# Mutations in a nanobody designed against a Rhodovarius monooxygenase

Target, antibiotic biosynthesis monooxygenase from Rhodovarius: MPVLVLVELRLKPTKRQEIMASVPAFEAATRQEAGCLAFDVMYSSTDVDLMCSVGRWKDRMSAQAHQEADHTVAMIDVALEHGTDAPRFTVVDVG

Starting nanobody, numbered sequentially along its chain: QVQLVESGGGLVQAGGSLRLSCAASRRSLNVYNIAWFRQAPGKEREFVAKIEWFDGSTTYGDSVKGRFTISRDKGKNTVYLQMDSLKPEDTAVYYCAAQNLIYSGTSAEEYQYWGQGTQVTVSS

Predicted structure:
């Protein structure tokens, strides 16, 4: 069952540029993962610190593997270690 | 690739207390919820309590609410289950389990990583 995963994360201002600069490589690595059907990182047009990722995955196992991939964990740990809010996950099964 | 090791089980009298610990591997837990389940002989695994690692939000099964408390220590990478007012019906093997944040429920099928279990026996 394909799944859509939205992850919302508020960037800390002092880490915003570092994280944004790493996004193209992160997207490229993610798109190479097994089961990745589409993956994009997006930013709010009115809130410079609000970032979200939208991924379409073949199944929940593929989405789980992405969340546990080294490149994903490294990015999330840097973002969260500096006092951001908890990430918000929205997961929807799609046909 | 989360490895979980439970400890703290044992024999305790009804009305007593016991604290279980679940030590997690060195991998970051920020993308996991950690839960306790229990299984009495001949029964299915029963959800006991869940903690969302990052923000500390908790969920309890109805049979333990008000008596059990789940908590975590981020510095020790450890989750605890404080069990108070223990009853003979709390006798079971207690398992620590982890689910990635793409899951949010309390069914055992939503948990991908499990410890070996620790026995809790409550005598009258």
């Amino acid at each position: 069952m394909p799944v859509l995963v939205l992850v919302e994360l508020r960037l800390k201002p002092t880490k915003r540029q570092e994280i944004m600069a790493s996004v193209p490589a992160f997207e490229a690595a993610t798109r190479q993962e097994a089961g990745c059907l589409a993956f994009d990182v997006m930013y709010s047009s009115t809130d410079v610190d609000l970032m979200c990722s939208v991924g379409r995955w073949k199944d929940r196992m593929s989405a789980q593997a992405h969340q546990e991939a080294d490149h994903t964990v490294a990015m999330i740990d840097v973002a969260l270690e500096h006092g951001t809010d908890a990430p918000r996950f929205t997961v929807v099964d799609v046909g | 690739q989360v490895q979980l090791v439970e400890s703290g089980g044992g024999l305790v009298q009804a009305g007593g207390s016991l604290r279980l610990s679940c030590a997690a591997s060195r991998r970051s837990l920020n993308v996991y919820n950690i839960a306790w389940f229990r299984q009495a002989p001949g029964k299915e695994r029963e959800f006991v309590a869940k903690i969302e690692w990052f923000d500390g939000s908790t969920t309890y099964g109805d049979s333990v609410k008000g008596r059990f408390t789940i908590s975590r220590d981020k510095g020790k990478n450890t989750v605890y289950l404080q069990m108070d007012s223990l009853k003979p019906e709390d006798t079971a093997v207690y398992y620590c389990a982890a689910q990635n944040l793409i899951y949010s429920g309390t069914s055992a099928e939503e948990y991908q990583y499990w410890g070996q279990g620790t026995q809790v026996t409550v005598s009258s």

All structures and binding effects were computed rather than measured, and may be mistaken.

1. Asn30Gln, Val31His and Gln112Thr were combined in the starting design. Asn30 had hydrogen-bonded to target Asp77 and touched Leu80, while Val31 lay against target Ile76 and Gln112 against target Gln64. The candidate was predicted to boost binding and became the template. Gln30 kept its predecessor's contacts, His31 added Val73 and a hydrogen bond to Asp77, and Thr112 bonded to Gln64, although binder Ser28 lost its bond to Asp77. The new polar pairings may have helped, but no mutation was tested alone.

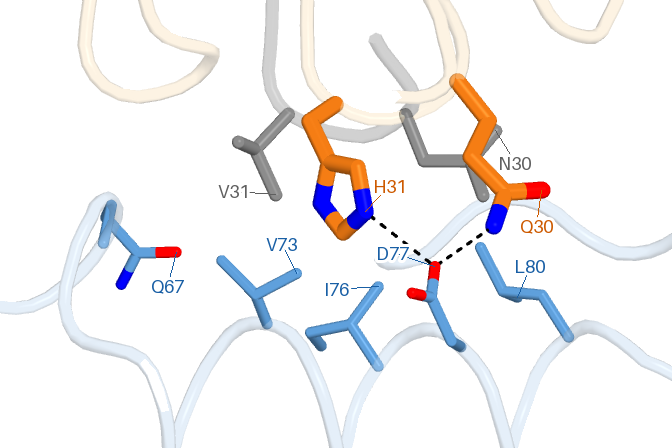
Val31His and Asn30Gln with target Val73, Ile76, Asp77 and Leu80, showing old side chains in gray, new ones in orange and target residues in blue. Dashes in these pictures mark polar contacts in a single prediction; the discussion ignores those that don't recur across predictions.

2. Ile102Lys replaced a CDR3 residue nestled against target Ala63, Gln64, Phe89 and Val91. A large drop in binding was predicted, and the template was retained. The complex could not be modelled with confidence, possibly because this largely nonpolar patch accommodated a charge poorly.

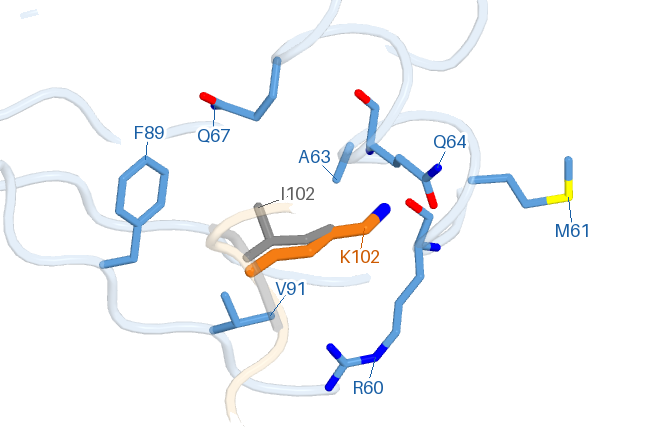
Ile102Lys, overlaid on the template's pose, with target Ala63, Gln64, Phe89 and Val91.

3. Trp53Thr altered a CDR2 residue with no consistent target contact. It was predicted to boost binding and was carried into the template. Thr53 only grazed target Leu80, but binder Phe54 gained target Ile76 and binder Tyr103 gained Arg60, while other contacts shifted or lapsed in CDR1. Removing the bulky ring may have let the neighboring Phe54 settle better.

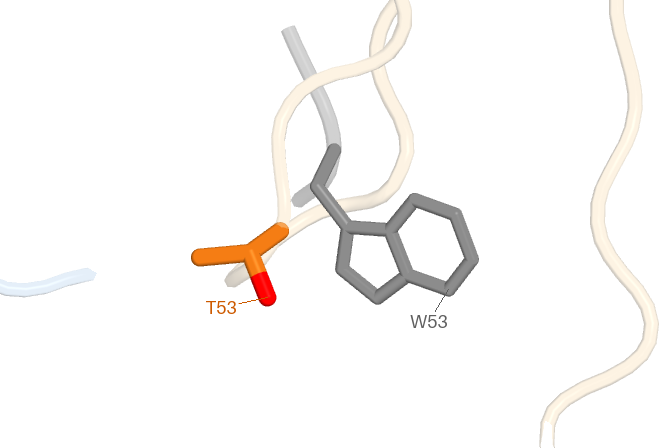
Trp53Thr, with no target residue near enough to be drawn.

4. Phe54Tyr added a hydroxyl to a ring resting on target Ile76, Leu80, Ala86 and Pro87. Predicted binding diminished, so Phe54 stayed. Tyr54 held Ala86 and Pro87 but lost Ile76 and Leu80, suggesting that this hydrophobic surface suited an unsubstituted ring better.

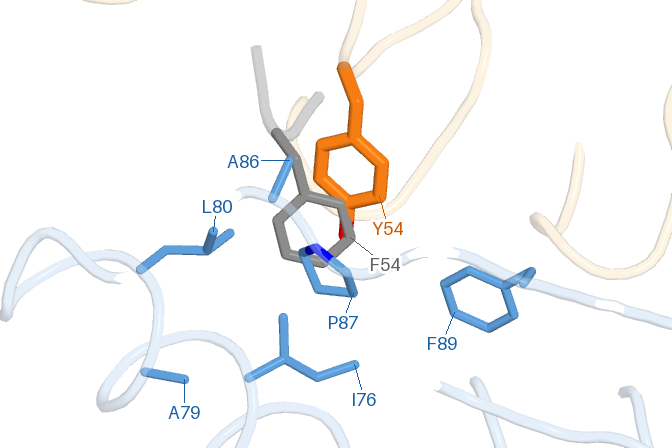
Phe54Tyr with target Ile76, Leu80, Ala86 and Pro87.

5. Phe54Met, Leu101Ile and Ile102Leu were introduced together. Phe54 had covered the patch around target Leu80, Leu101 had touched target Ile76 and Phe89, and Ile102 had met target Ala63, Gln64 and Gln67. The set was predicted to diminish binding sharply and was discarded. Met54 shifted to Pro87 and Phe89, Ile101 lost Ile76, and Leu102 kept the same partners. All remained hydrophobic, so shape probably mattered.

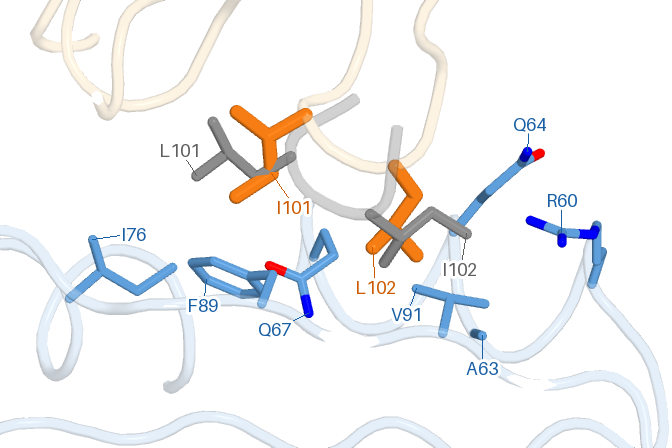
Ile102Leu and Leu101Ile with target Ala63, Gln64, Gln67, Ile76 and Phe89.

6. Asn100Ser, Thr112His and Tyr113Gly all fell in CDR3. Asn100 had bonded to the backbone of target Gln64 and touched Gln67, Thr112 had brushed Gln64, and Tyr113 had leaned on and hydrogen-bonded to target Glu68. This candidate was expected to diminish binding and was not kept. His112 bonded to Gln64, but Ser100 lost the backbone bond and Gln67, and Gly113 had no stable contact. Those losses plausibly outweighed the gain.

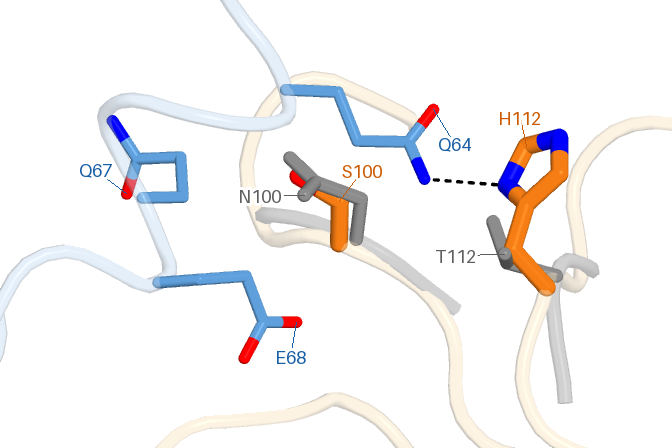
Asn100Ser and Thr112His with target Gln64, Gln67 and Glu68.

7. Ile102Phe put an aromatic ring where isoleucine met target Ala63, Gln64 and Gln67. Modelled binding fell steeply, leaving the template unchanged. Phe102 exchanged Gln67 for Val91, while binder Asn100 lost its packing against Gln64 and binder Tyr103 lost Arg60. The larger side chain may have displaced its loop neighbors.

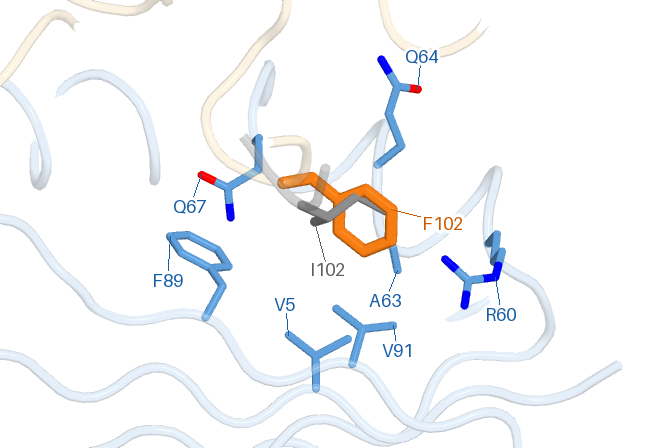
Ile102Phe with target Arg60, Ala63, Gln64, Gln67 and Val91.

8. His31Met, Tyr32Ser and Tyr113Arg replaced the histidine bonded to target Asp77 and the tyrosines bonded to target Glu68. Together they were predicted to diminish binding greatly, and none was adopted. Met31 still touched Val73 and Ile76 but lacked the Asp77 bond, and neither Ser32 nor Arg113 held the target. Binder Asn100 gained a bond to Glu68, apparently a poor substitute for the tyrosines.

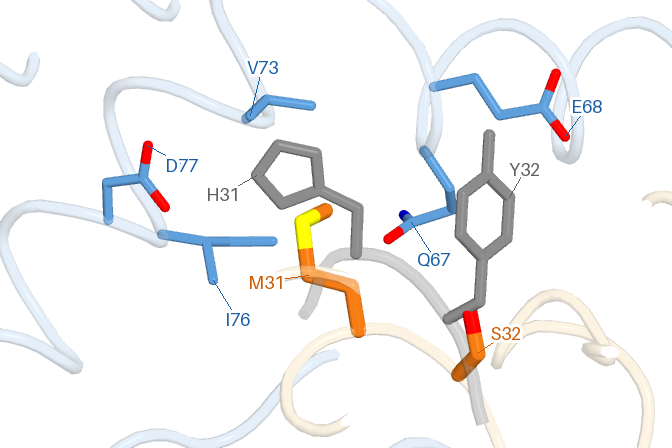
His31Met and Tyr32Ser with target Glu68, Val73, Ile76 and Asp77.

9. Asp55Ile changed a CDR2 residue that only skimmed target Ala86. Predicted binding was much diminished, and Asp55 was retained. Ile55 made no lasting contact, binder Phe54 lost target Ile76, and binder Tyr103 lost packing against Gln64. Direct contacts did not explain so large an effect, though aspartate may have supported the loop's turn.

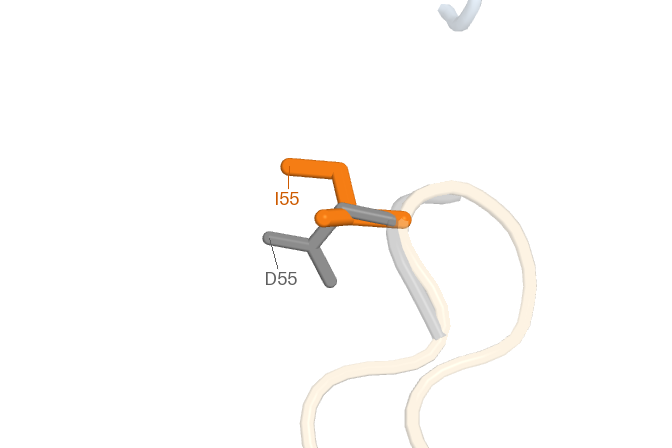
Asp55Ile, with the template overlaid on the new pose and no target residue within drawing range.

10. Ile102Asn placed a similarly sized polar residue at the site touching target Ala63, Gln64 and Gln67. It was set aside after a large predicted loss of binding. Asn102 touched Gln67 and Phe89 but left Ala63 and Gln64, and binder Asn100 lost its bond to the Gln64 backbone. The amide probably could not reproduce isoleucine's nonpolar fit.

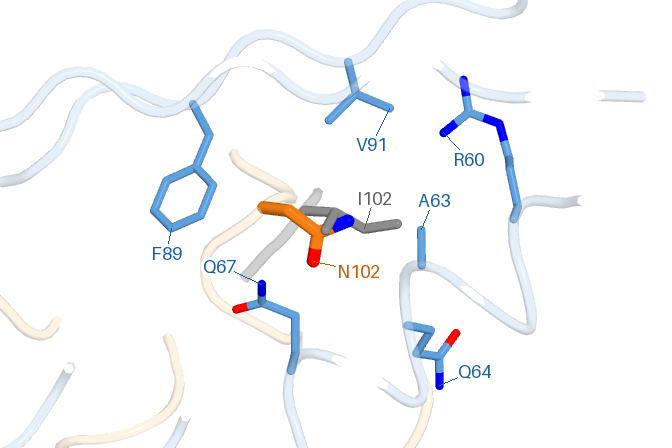
Ile102Asn with target Ala63, Gln64, Gln67 and Phe89.

11. Asn100Ile, Leu101Ile and Tyr103Phe formed the next candidate. Asn100 and Tyr103 had hydrogen-bonded to target Gln64, Tyr103 had also touched Arg60, and Leu101 had lain on Ile76 and Phe89. The combination was predicted to diminish binding and went no further. Ile100 touched Gln64, Gln67 and Glu68, Ile101 kept the same partners, and Phe103 met Arg60 and Val91. The hydrogen bonds to Gln64 disappeared, which the added nonpolar contact seemingly did not repay.

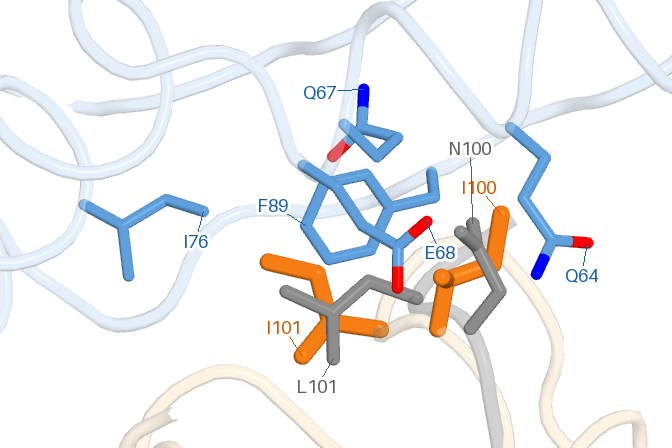
Asn100Ile and Leu101Ile with target Gln64, Gln67, Glu68, Ile76 and Phe89.

12. Tyr103Ala truncated the side chain that lay along target Arg60 and bonded to Gln64. Computed binding diminished markedly, so the tyrosine remained. Ala103 no longer engaged the target, and binder Asn100 lost its bond to the Gln64 backbone. Loss of the ring, its hydroxyl or both could have loosened the loop.

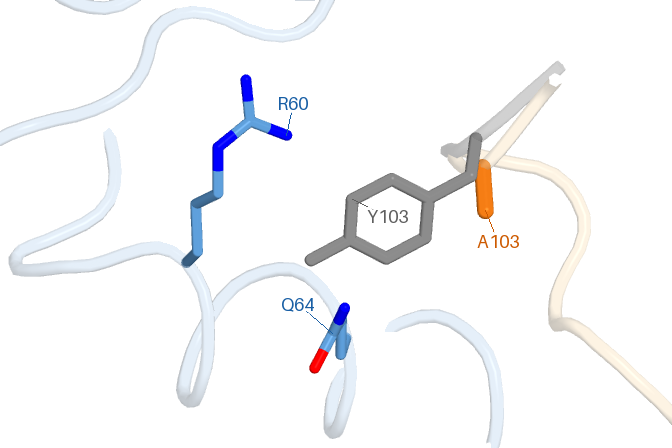
Tyr103Ala with target Arg60 and Gln64.

13. Arg27Lys exchanged a CDR1 residue hydrogen-bonded to the backbone of target Glu68. Predicted binding was essentially unchanged, and the template kept Arg27. Lys27 made no persistent contact, implying that the bond had contributed little.

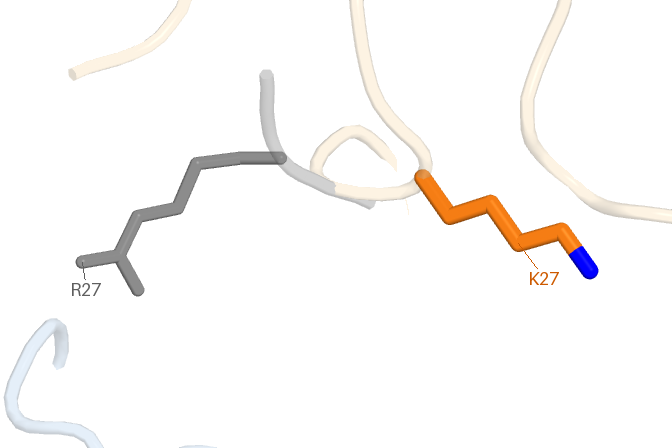
Arg27Lys, with the template overlaid on the new pose and no target residue close enough to show.

14. Asp55Met, Leu101Tyr and Tyr103Phe were tested jointly. Asp55 had grazed target Ala86, Leu101 had touched target Ile76 and Phe89, and Tyr103 had engaged target Arg60 and Gln64. The candidate was predicted to diminish binding severely and was dropped. Met55 had no steady partner, Tyr101 traded Ile76 for a hydrogen bond to Gln67, and Phe103 kept its packing without the Gln64 bond. Any of these could have contributed.

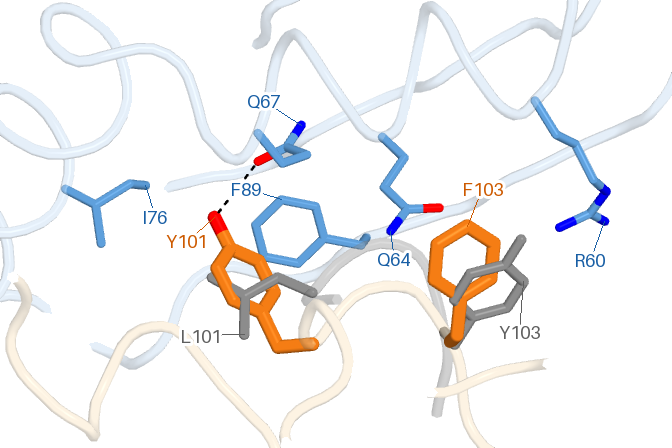
Leu101Tyr and Tyr103Phe with target Arg60, Gln64, Gln67, Ile76 and Phe89.

15. Tyr32Phe, Phe54Ile and Tyr113Phe removed the hydroxyls bonded to target Glu68 and the ring covering target Ile76, Leu80, Ala86 and Pro87. Binding was predicted to be greatly diminished, and the template stood. Phe32 lost contact, Phe113 scarcely reached Glu68, and Ile54 touched only target Arg88. Both the polar and the hydrophobic site were disrupted, so their shares could not be separated.

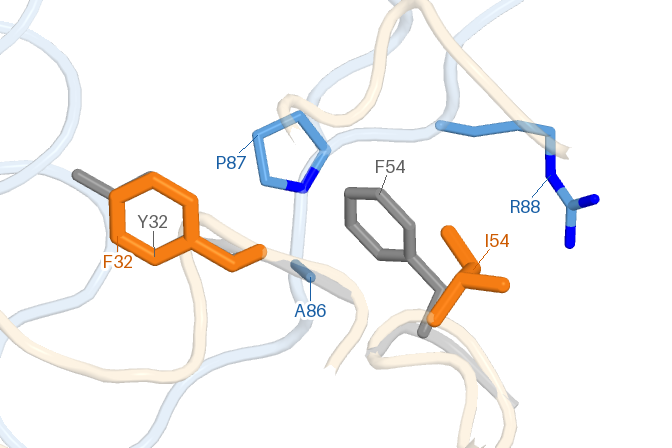
Phe54Ile and Tyr32Phe, with the template overlaid on the new pose, beside target Ala86, Pro87 and Arg88.

16. Ile102Thr substituted a smaller, branched, polar residue at the contact with target Ala63, Gln64 and Gln67. A steep decline in binding was predicted, and Ile102 was kept. Thr102 lost that packing and made only a hydrogen bond from its backbone to target Arg60. With the other substitutions here, this suggested a need for both isoleucine's shape and its hydrophobicity.

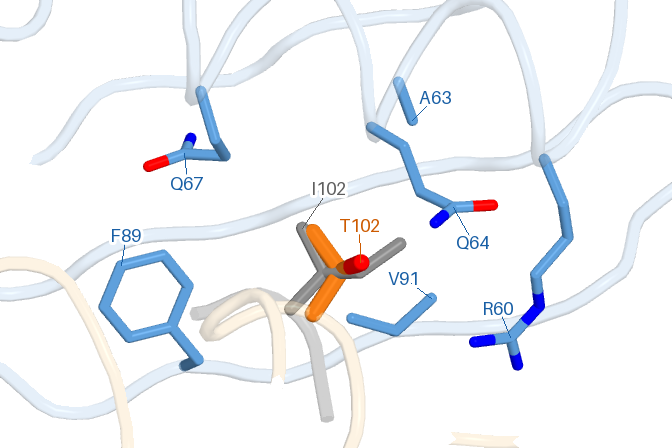
Ile102Thr with target Arg60, Ala63, Gln64 and Gln67.

17. Tyr103Phe, now alone, removed the hydroxyl from the residue that touched target Arg60 and bonded to Gln64. It was predicted to diminish binding strongly and was not adopted. Phe103 still lay against Gln64 but lost the bond and Arg60, so the hydroxyl probably helped anchor the ring. The milder loss in candidate 11 hinted that the cost depended on neighboring residues.

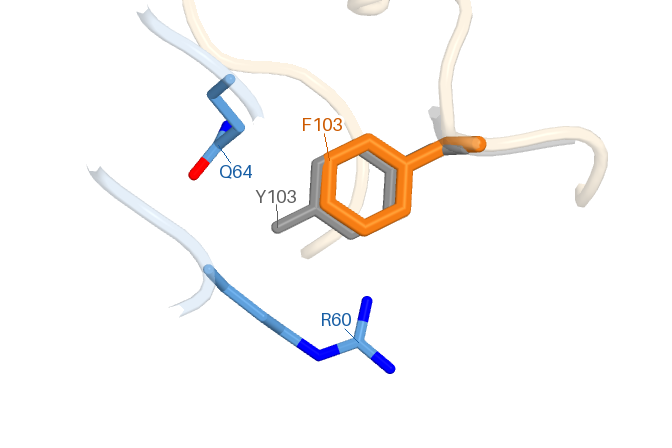
Tyr103Phe with target Arg60 and Gln64.

The best design was candidate 3, carrying Asn30Gln, Val31His, Trp53Thr and Gln112Thr. Its interface was modelled with confidence, and it was predicted to bind far better than the starting nanobody.

Final sequence: QVQLVESGGGLVQAGGSLRLSCAASRRSLQHYNIAWFRQAPGKEREFVAKIETFDGSTTYGDSVKGRFTISRDKGKNTVYLQMDSLKPEDTAVYYCAAQNLIYSGTSAEEYTYWGQGTQVTVSS

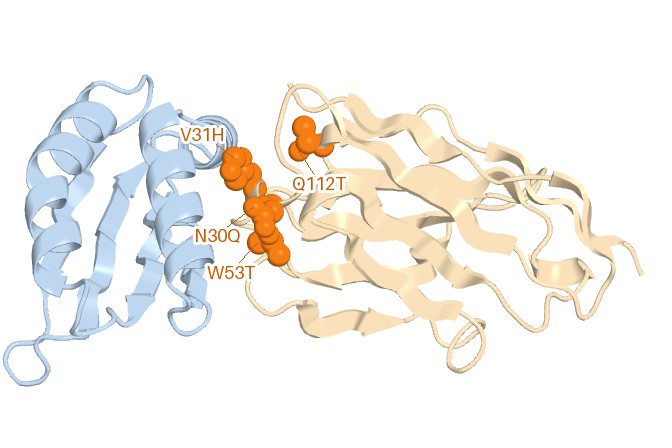
The final complex, with the target in pale blue, the binder in pale orange and side chains differing from the start as orange spheres.

Overall, the predictions favored closely fitted hydrophobic residues alongside specific hydrogen bonds. Single mutations supported binder Ile102 against target Ala63, Gln64 and Gln67, Tyr103 with its hydroxyl at target Arg60 and Gln64, and Phe54 on target Ile76, Leu80, Ala86 and Pro87. Around Phe54, threonine was preferred to tryptophan at 53, and aspartate to isoleucine at 55. Combined mutations gave weaker support for binder His31 at target Asp77, Tyr32 and Tyr113 at Glu68, Asn100 at the Gln64 backbone, and nonpolar Leu101 on Ile76 and Phe89. Position 27 tolerated lysine. The predictions disfavored charged, polar or bulkier residues at 102, a hydroxyl at 54, and giving up the hydrogen bonds to target Gln64 and Glu68 made by the binder's tyrosines.